Fitting an antibody to the charged surface of YafQ

How can an antibody grip a surface where positive and negative side chains lie among small greasy patches? Burying a charge costs it its water, so it generally needs a partner in return. That is the problem posed by the bacterial mRNA interferase YafQ.

Target: MALFKHVNELLVAGEQLPVKNRDHILTGNWKGHRECHIEPDWLLIYRVNEVEKEIEYVRMGSHSDLF

Starting antibody Fv: VH: QVQLPESGPRLVKPSETLSLTCSVSGESISNSYYYWTWIRQHPGKGLEWIGNINYKGHTYYSPSLKTRLTISIDTSKNQFYLRLNSATAADTAVYYCAREVTEYDDDGNWIVAMDVWGQGTTVTVSS VL: DIVMTQSPLSLPVTPGEPASISCRSSQSVVDEDGDIRLDWYLQKPGQSPQLLIYLSSKRFSGVPDRFSGSGSGTYFTLKISRVEAEDVGVYYCMQDDYLPLTFGQGTKVEIK

Structure prediction before any mutation:
């Protein structure tokens, strides 16, 4: 998961993700979570714990797998 | 063939809201690989990216316009929209909508590109 | 914001001769895969922009092979090996590494 490793490094550092990763908030069933792309159709759903300074990685899959 | 005609008033008075519509034809606006994008071109100047939206309503806005800018989408009408509040003469431009794709090319490289553009509509802000 | 600076801003050409356009970014636009997030668009007279080159050097579908792109992390070049009359227009570089997406000022290519 070399692509996941780079995204994780940026998120832990509190840095903006590149355009291609399309990082954004989620609503509905995933309220409180964020989503980004680690490949064009491979999504990473995660949550930021600001109190613990942690990134919680919840789910990974294609768009059709997750939605 | 995919087309992205822009429409809306060509003359807007200062302090009023600039409102444009992009009508997507030839394909569904609901596609997870696409962002629907607004770009403008000022007289005698270059291109400026304004912002975009995907079919789920996720938006990205240029920081310079963010406080006045709303981009919205209506998937049932296959349209997306630009609203720019408190218009000034500096907002006079040709406005384009474009399809902004995120996908692999044939060689497996991850691209981000505006591969389809509307024909543009001129909006003048003046009294 | 990543500032994109083009040179020259005006480029008169003779058909059949080569042309070269430069673009410079205020910071590296190389991503973690080593891909150069630099694109070229052409706006022909009276038309909308069209994509020519992506990832610094890859030709978009239907773009003639007389167009070639190259560059480093901050300096990029678009070359036309033999200019044709249909190549006139304004050429823009654009970076797609970080938001906001930003264009160069444009280079107007026209026949002498």
């Amino acid at each position: 998961m070399a692509l996941f490793k780079h995204v994780n490094e940026l998120l832990v550092a509190g840095e903006q993700l590149p355009v291609k990763n399309r990082d954004h908030i989620l609503t509905g069933n995933w309220k409180g979570h964020r989503e980004c792309h680690i490949e064009p159709d491979w999504l990473l759903i995660y949550r930021v714990n600001e109190v613990e300074k942690e990134i919680e990685y919840v789910r990974m899959g294609s768009h059709s797998d997750l939605f | 063939q995919v087309q992205l005609p822009e429409s809306g008033p060509r003359l807007v008075k200062p302090s009023e809201t600039l409102s444009l519509t992009c009508s997507v034809s030839g394909e569904s606006i609901s596609n997870s690989y696409y962002y629907w994008t607004w770009i403008r071109q000022h007289p005698g100047k270059g291109l400026e990216w304004i912002g975009n939206i995907n079919y789920k309503g996720h938006t990205y806005y240029s920081p310079s316009l963010k406080t006045r800018l709303t981009i919205s989408i209506d998937t049932s009408k296959n349209q997306f929209y630009l609203r720019l509040n408190s218009a000034t003469a500096a907002d006079t431009a040709v406005y384009y909508c474009a399809r902004e794709v995120t996908e692999y090319d044939d060689d497996g490289n991850w691209i981000v590109a505006m591969d389809v553009w509307g024909q543009g509509t001129t909006v003048t802000v003046s009294s | 914001d990543i500032v994109m600076t083009q040179s020259p801003l005006s480029l008169p050409v003779t058909p059949g001769e080569p042309a070269s356009i430069s673009c410079r970014s205020s910071q590296s636009v190389v991503d973690e895969d080593g891909d150069i997030r630099l694109d070229w668009y052409l706006q022909k007279p009276g038309q909308s922009p069209q994509l020519l080159i992506y990832l610094s050097s890859k030709r978009f579908s239907g773009v003639p092979d007389r167009f070639s792109g190259s560059g480093s992390g901050t300096y990029f070049t678009l070359k036309i090996s033999r200019v044709e009359a249909e190549d006139v227009g304004v050429y823009y570089c654009m970076q797609d590494d970080y938001l906001p997406l930003t264009f160069g000022q444009g280079t107007k290519v026209e026949i002498k």

Residues marked HC or LC belong to the antibody's heavy or light chain, numbered sequentially along each, and unmarked residues belong to YafQ. Every structure and effect described here is computed, not measured. Each variant is built on, and compared with, the best so far, called the working design.

1. How does changing HC V to P at position 101 and W to G at position 110, both in CDR-H3, affect affinity? The variant is predicted to fall short of the working design. HC V101 only grazes R22, but HC W110 lies against K20 and the stretch from H37 to P40. The variant has no reliable pose. Losing that broad ring is a plausible cause, though proline may also distort the loop.

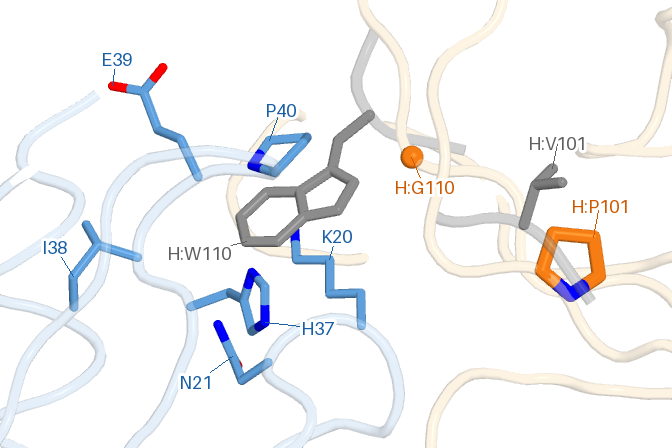
HC W110G and V101P near K20 and H37 to P40, with old side chains gray, new ones orange and target residues blue. The close-ups each come from a single predicted structure, whose polar contacts are dashed; a bond that most other predictions lack is treated as absent in the text.

2. What happens to binding with HC K to R at position 56, HC Y to L at position 60 and LC D to S at position 96? Its predicted favourability hardly moves. In CDR-H2, HC R56 trades the lysine's hold on H63 for a salt bridge to E35 and contact with F67. HC L60 loses the tyrosine's hydrogen bonds to the R22 and D23 backbone, while LC position 96 still just brushes V19. Gains and losses may cancel.

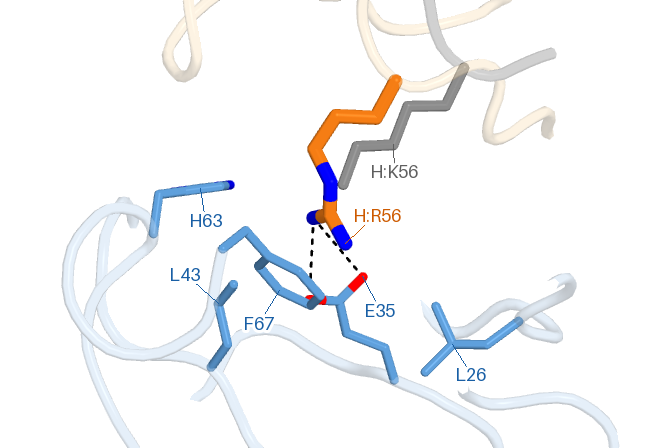
HC K56R near E35, H63 and F67.

3. Does HC K to R at position 56, made alone, leave less affinity? No, the variant is predicted to hold more. Arginine gives up the hydrogen bond to H63 but pairs with E35 and rests against both H63 and F67. Its long reach and flat charged tip seem to suit an acid flanked by rings. HC R56 is carried forward.

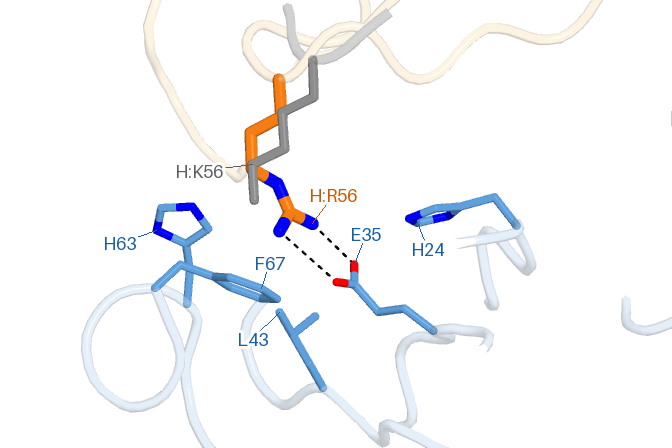
HC K56R with E35, H63 and F67.

4. Is there any benefit from HC T to N at position 102 with LC D to L at position 97? Yes, a predicted one, and both are kept. HC N102 swaps a hydrogen bond to R22 for one to the K20 backbone, while still touching R22. In CDR-L3, LC L97 preserves the backbone bond to V19 and adds nonpolar contact with P18. Nearby, LC D33 gains a hydrogen bond to H6, and LC E32 leaves K20 for L10 and E9. Either change could be responsible.

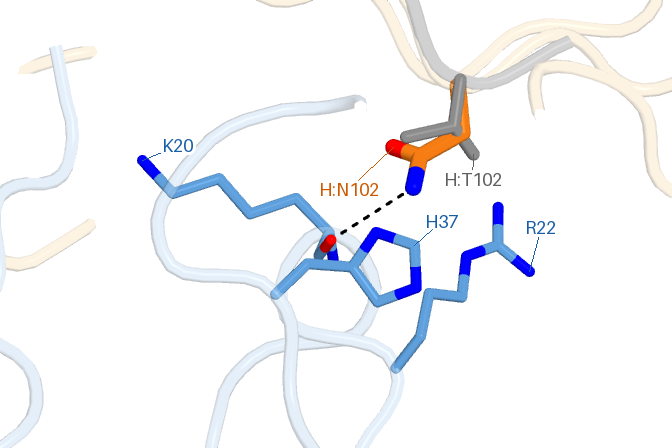
HC T102N near K20, R22 and H37.

5. How does HC Y to K at position 60 with LC L to E at position 101 compare? Its predicted affinity is far below the working design's, with no dependable pose. HC Y60 normally lies on R22 and hydrogen-bonds to H24 and the R22 and D23 backbone, while LC L101 covers V19. Lysine beside arginine and an acid against valine both look unfavourable.

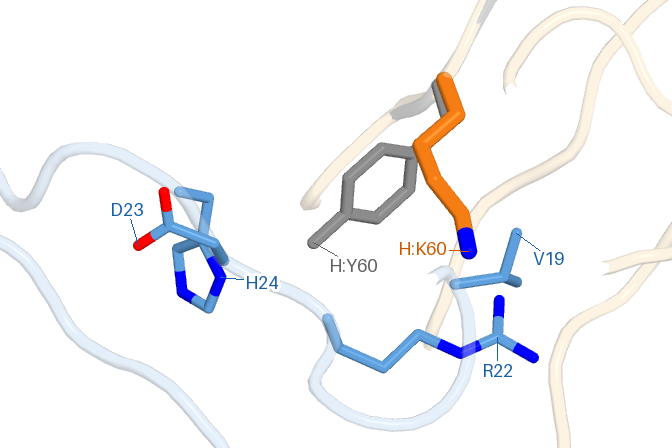
HC Y60K, laid onto the earlier pose, near R22, D23 and H24.

6. How does binding respond to HC Y to K at position 60, LC E to N at position 32 and LC Y to N at position 98? Its computed favourability drops sharply, and the model cannot place the antibody confidently. Besides HC Y60, this removes the side chain against H6 and L10 and the ring spanning Q16 to P18. The lysine is again a suspect, but it does not act alone.

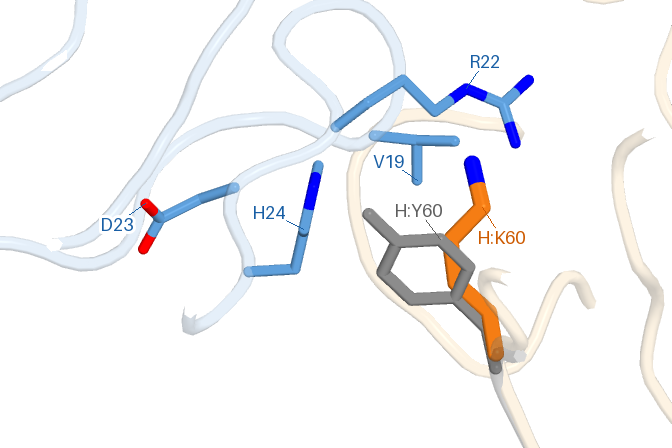
HC Y60K on the earlier pose, beside V19 and R22 to H24.

7. Do HC Y to R at position 60 and HC E to D at position 100 leave less affinity? Yes, far less is predicted, and the pose is uncertain. HC E100 forms a salt bridge with R22 that a shorter acid may struggle to make, and the new arginine could repel that same residue.

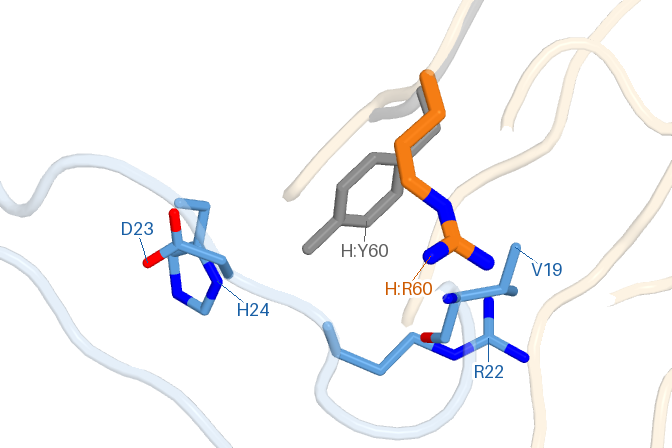
HC Y60R, laid onto the earlier pose, near R22, D23 and H24.

8. Is anything gained from HC R to H at position 56 with LC L back to D at position 97? No, the pair is a predicted liability. Histidine touches H63 but misses E35 and F67, and aspartate keeps the V19 backbone bond without covering P18. LC E32 returns to K20, evidently too little compensation.

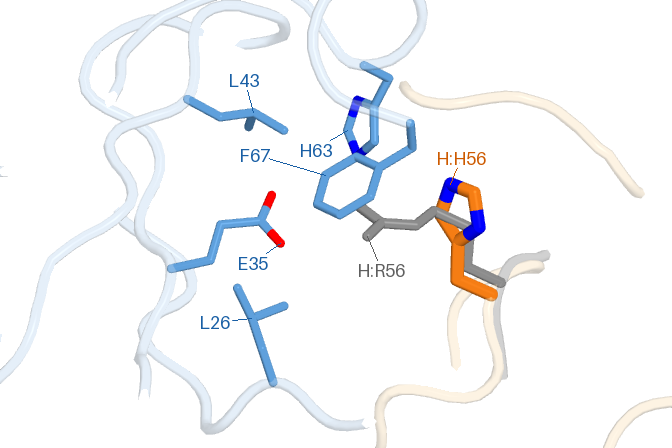
HC R56H near E35, H63 and F67.

9. Where does HC E to R at position 103 with LC D to N at position 35 stand? It falls short of the working design in predicted affinity. HC position 103 skims P40 either way, and LC position 35 loses only a faint touch on K20, so these contacts explain little. Removing two acids near a basic patch may matter, as may the loss of LC D33's hydrogen bond to H6.

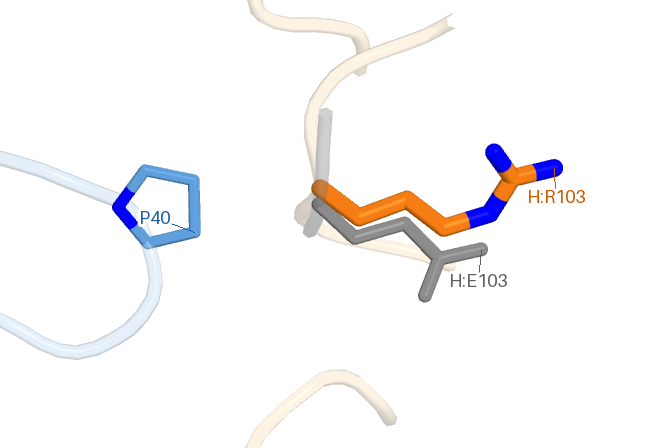
HC E103R beside P40.

10. How is binding affected by LC D to N at position 33, in CDR-L1? It is predicted to be about the same. Asparagine loses the aspartate's links to H6 and K20, but LC E32 moves away from E9 and pairs with K20. Neighbouring acids can apparently stand in for one another. The working design keeps LC D33.

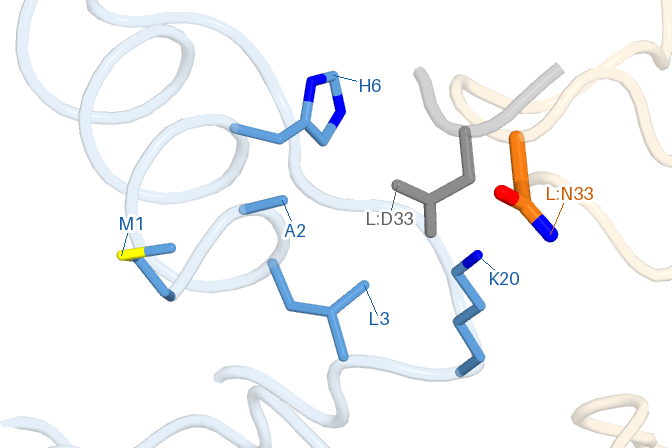
LC D33N near L3, H6 and K20.

11. Do HC S to I at position 32 and LC E to S at position 32 leave less affinity? No, much more is predicted, and both are carried forward. In CDR-H1, serine scarcely reaches D41, whereas isoleucine settles against D41 and H63. LC S32 removes an acid from beside E9 and hydrogen-bonds to H6 through its backbone. Added packing and relieved repulsion may both contribute.

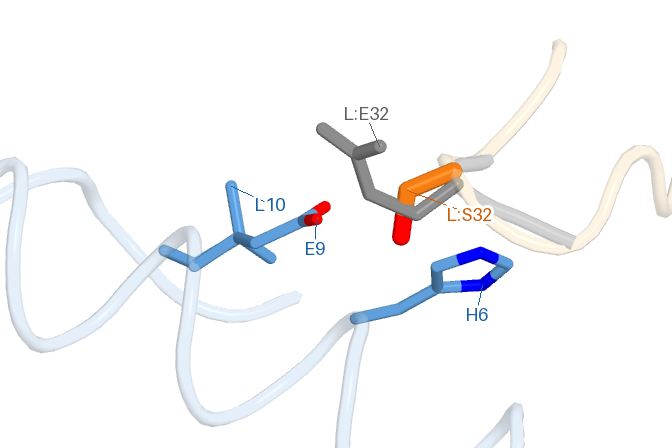
LC E32S with H6, E9 and L10.

12. Is there any benefit from HC Y to L at position 60, N to L at position 102 and E to N at position 103? None, and the predicted penalty is large. HC L60 makes only glancing contacts. HC L102 touches K20, R22 and P40 but cannot replace the side-chain bond to the K20 backbone, and HC N103 stays peripheral. Nonpolar contact seems a poor exchange for these hydrogen bonds.

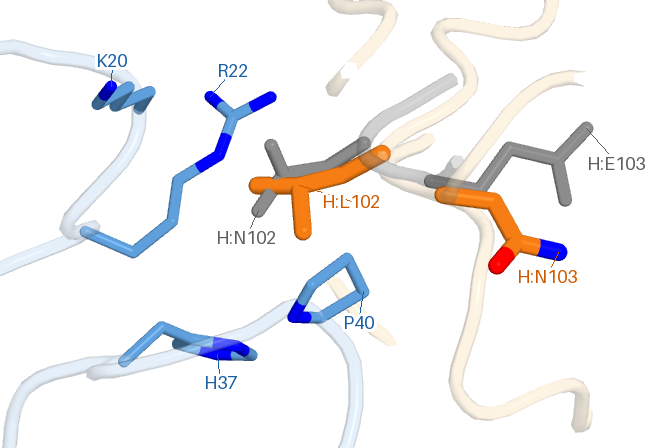
HC N102L and E103N near K20, R22 and P40.

13. How does LC Y to M at position 98 compare? It closely matches the working design in predicted affinity and is not adopted. Methionine still covers Q16 and L17, although it loses P18. This patch appears to accept a flexible nonpolar chain in place of a ring.

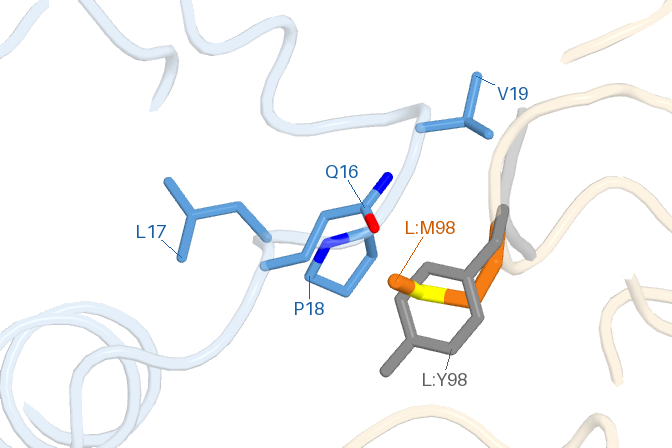
LC Y98M beside Q16, L17 and P18.

14. What does HC Y to G at position 104 do to binding? Its computed favourability falls steeply. The tyrosine hydrogen-bonds to E39 and lies against E39 and P40, whereas glycine retains only a trace of contact with P40. As the sole change, it marks this CDR-H3 residue as important, probably for both its ring and its hydroxyl.

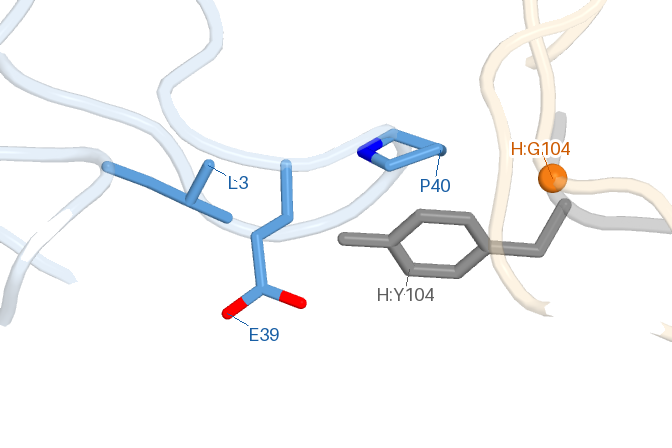
HC Y104G near E39 and P40.

15. Do HC N to D at position 52, Y to H at position 55 and E to N at position 100 leave less affinity? No, more is predicted, and all three are kept. The salt bridge to R22 passes from HC E100 to HC D52, and the HC T59 backbone gains a hydrogen bond to H24. HC H55 gives up a marginal touch on H63. The relocated acid may meet R22 more comfortably, though no change is isolated.

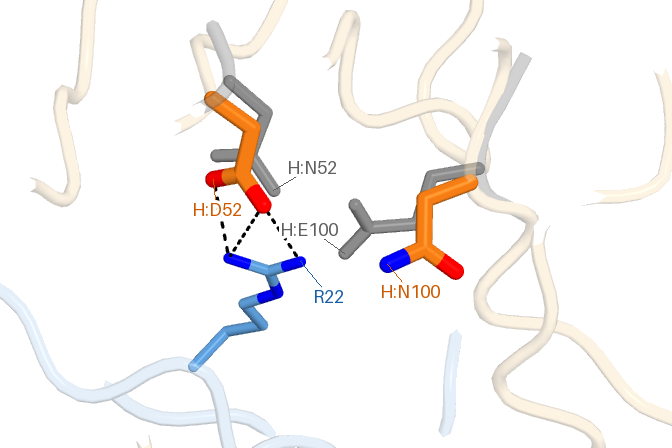
HC N52D and E100N around R22.

This variant is the best overall, with a confidently modelled interface and much stronger predicted binding than the start.

Final design: VH: QVQLPESGPRLVKPSETLSLTCSVSGESISNIYYYWTWIRQHPGKGLEWIGDINHRGHTYYSPSLKTRLTISIDTSKNQFYLRLNSATAADTAVYYCARNVNEYDDDGNWIVAMDVWGQGTTVTVSS VL: DIVMTQSPLSLPVTPGEPASISCRSSQSVVDSDGDIRLDWYLQKPGQSPQLLIYLSSKRFSGVPDRFSGSGSGTYFTLKISRVEAEDVGVYYCMQDLYLPLTFGQGTKVEIK

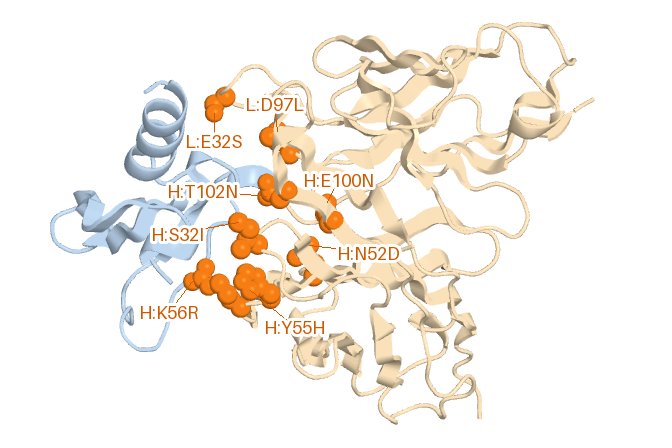
The final complex, with YafQ pale blue, the antibody pale orange and changed side chains as orange spheres.

What, then, does YafQ want? The predictions favour large aromatics over H37 to P40, supplied by HC Y104 and W110, and a tyrosine at HC position 60 along R22 to H24. They favour matched charges: HC R56 for E35, HC D52 for R22, and CDR-L1 acids for K20. The best design also offers HC N102 to the K20 backbone, HC I32 to D41 and H63, and a small neutral LC S32 to H6. Nonpolar side chains at LC positions 97 to 99 and 101 cover Q16 to V19.

The predictions argue against stripping the CDR-H3 rings. More tentatively, since these changes come in combinations, they disfavour a positive charge at HC position 60, an acid against V19 or beside E9, and leucines that displace hydrogen bonds to the target's backbone.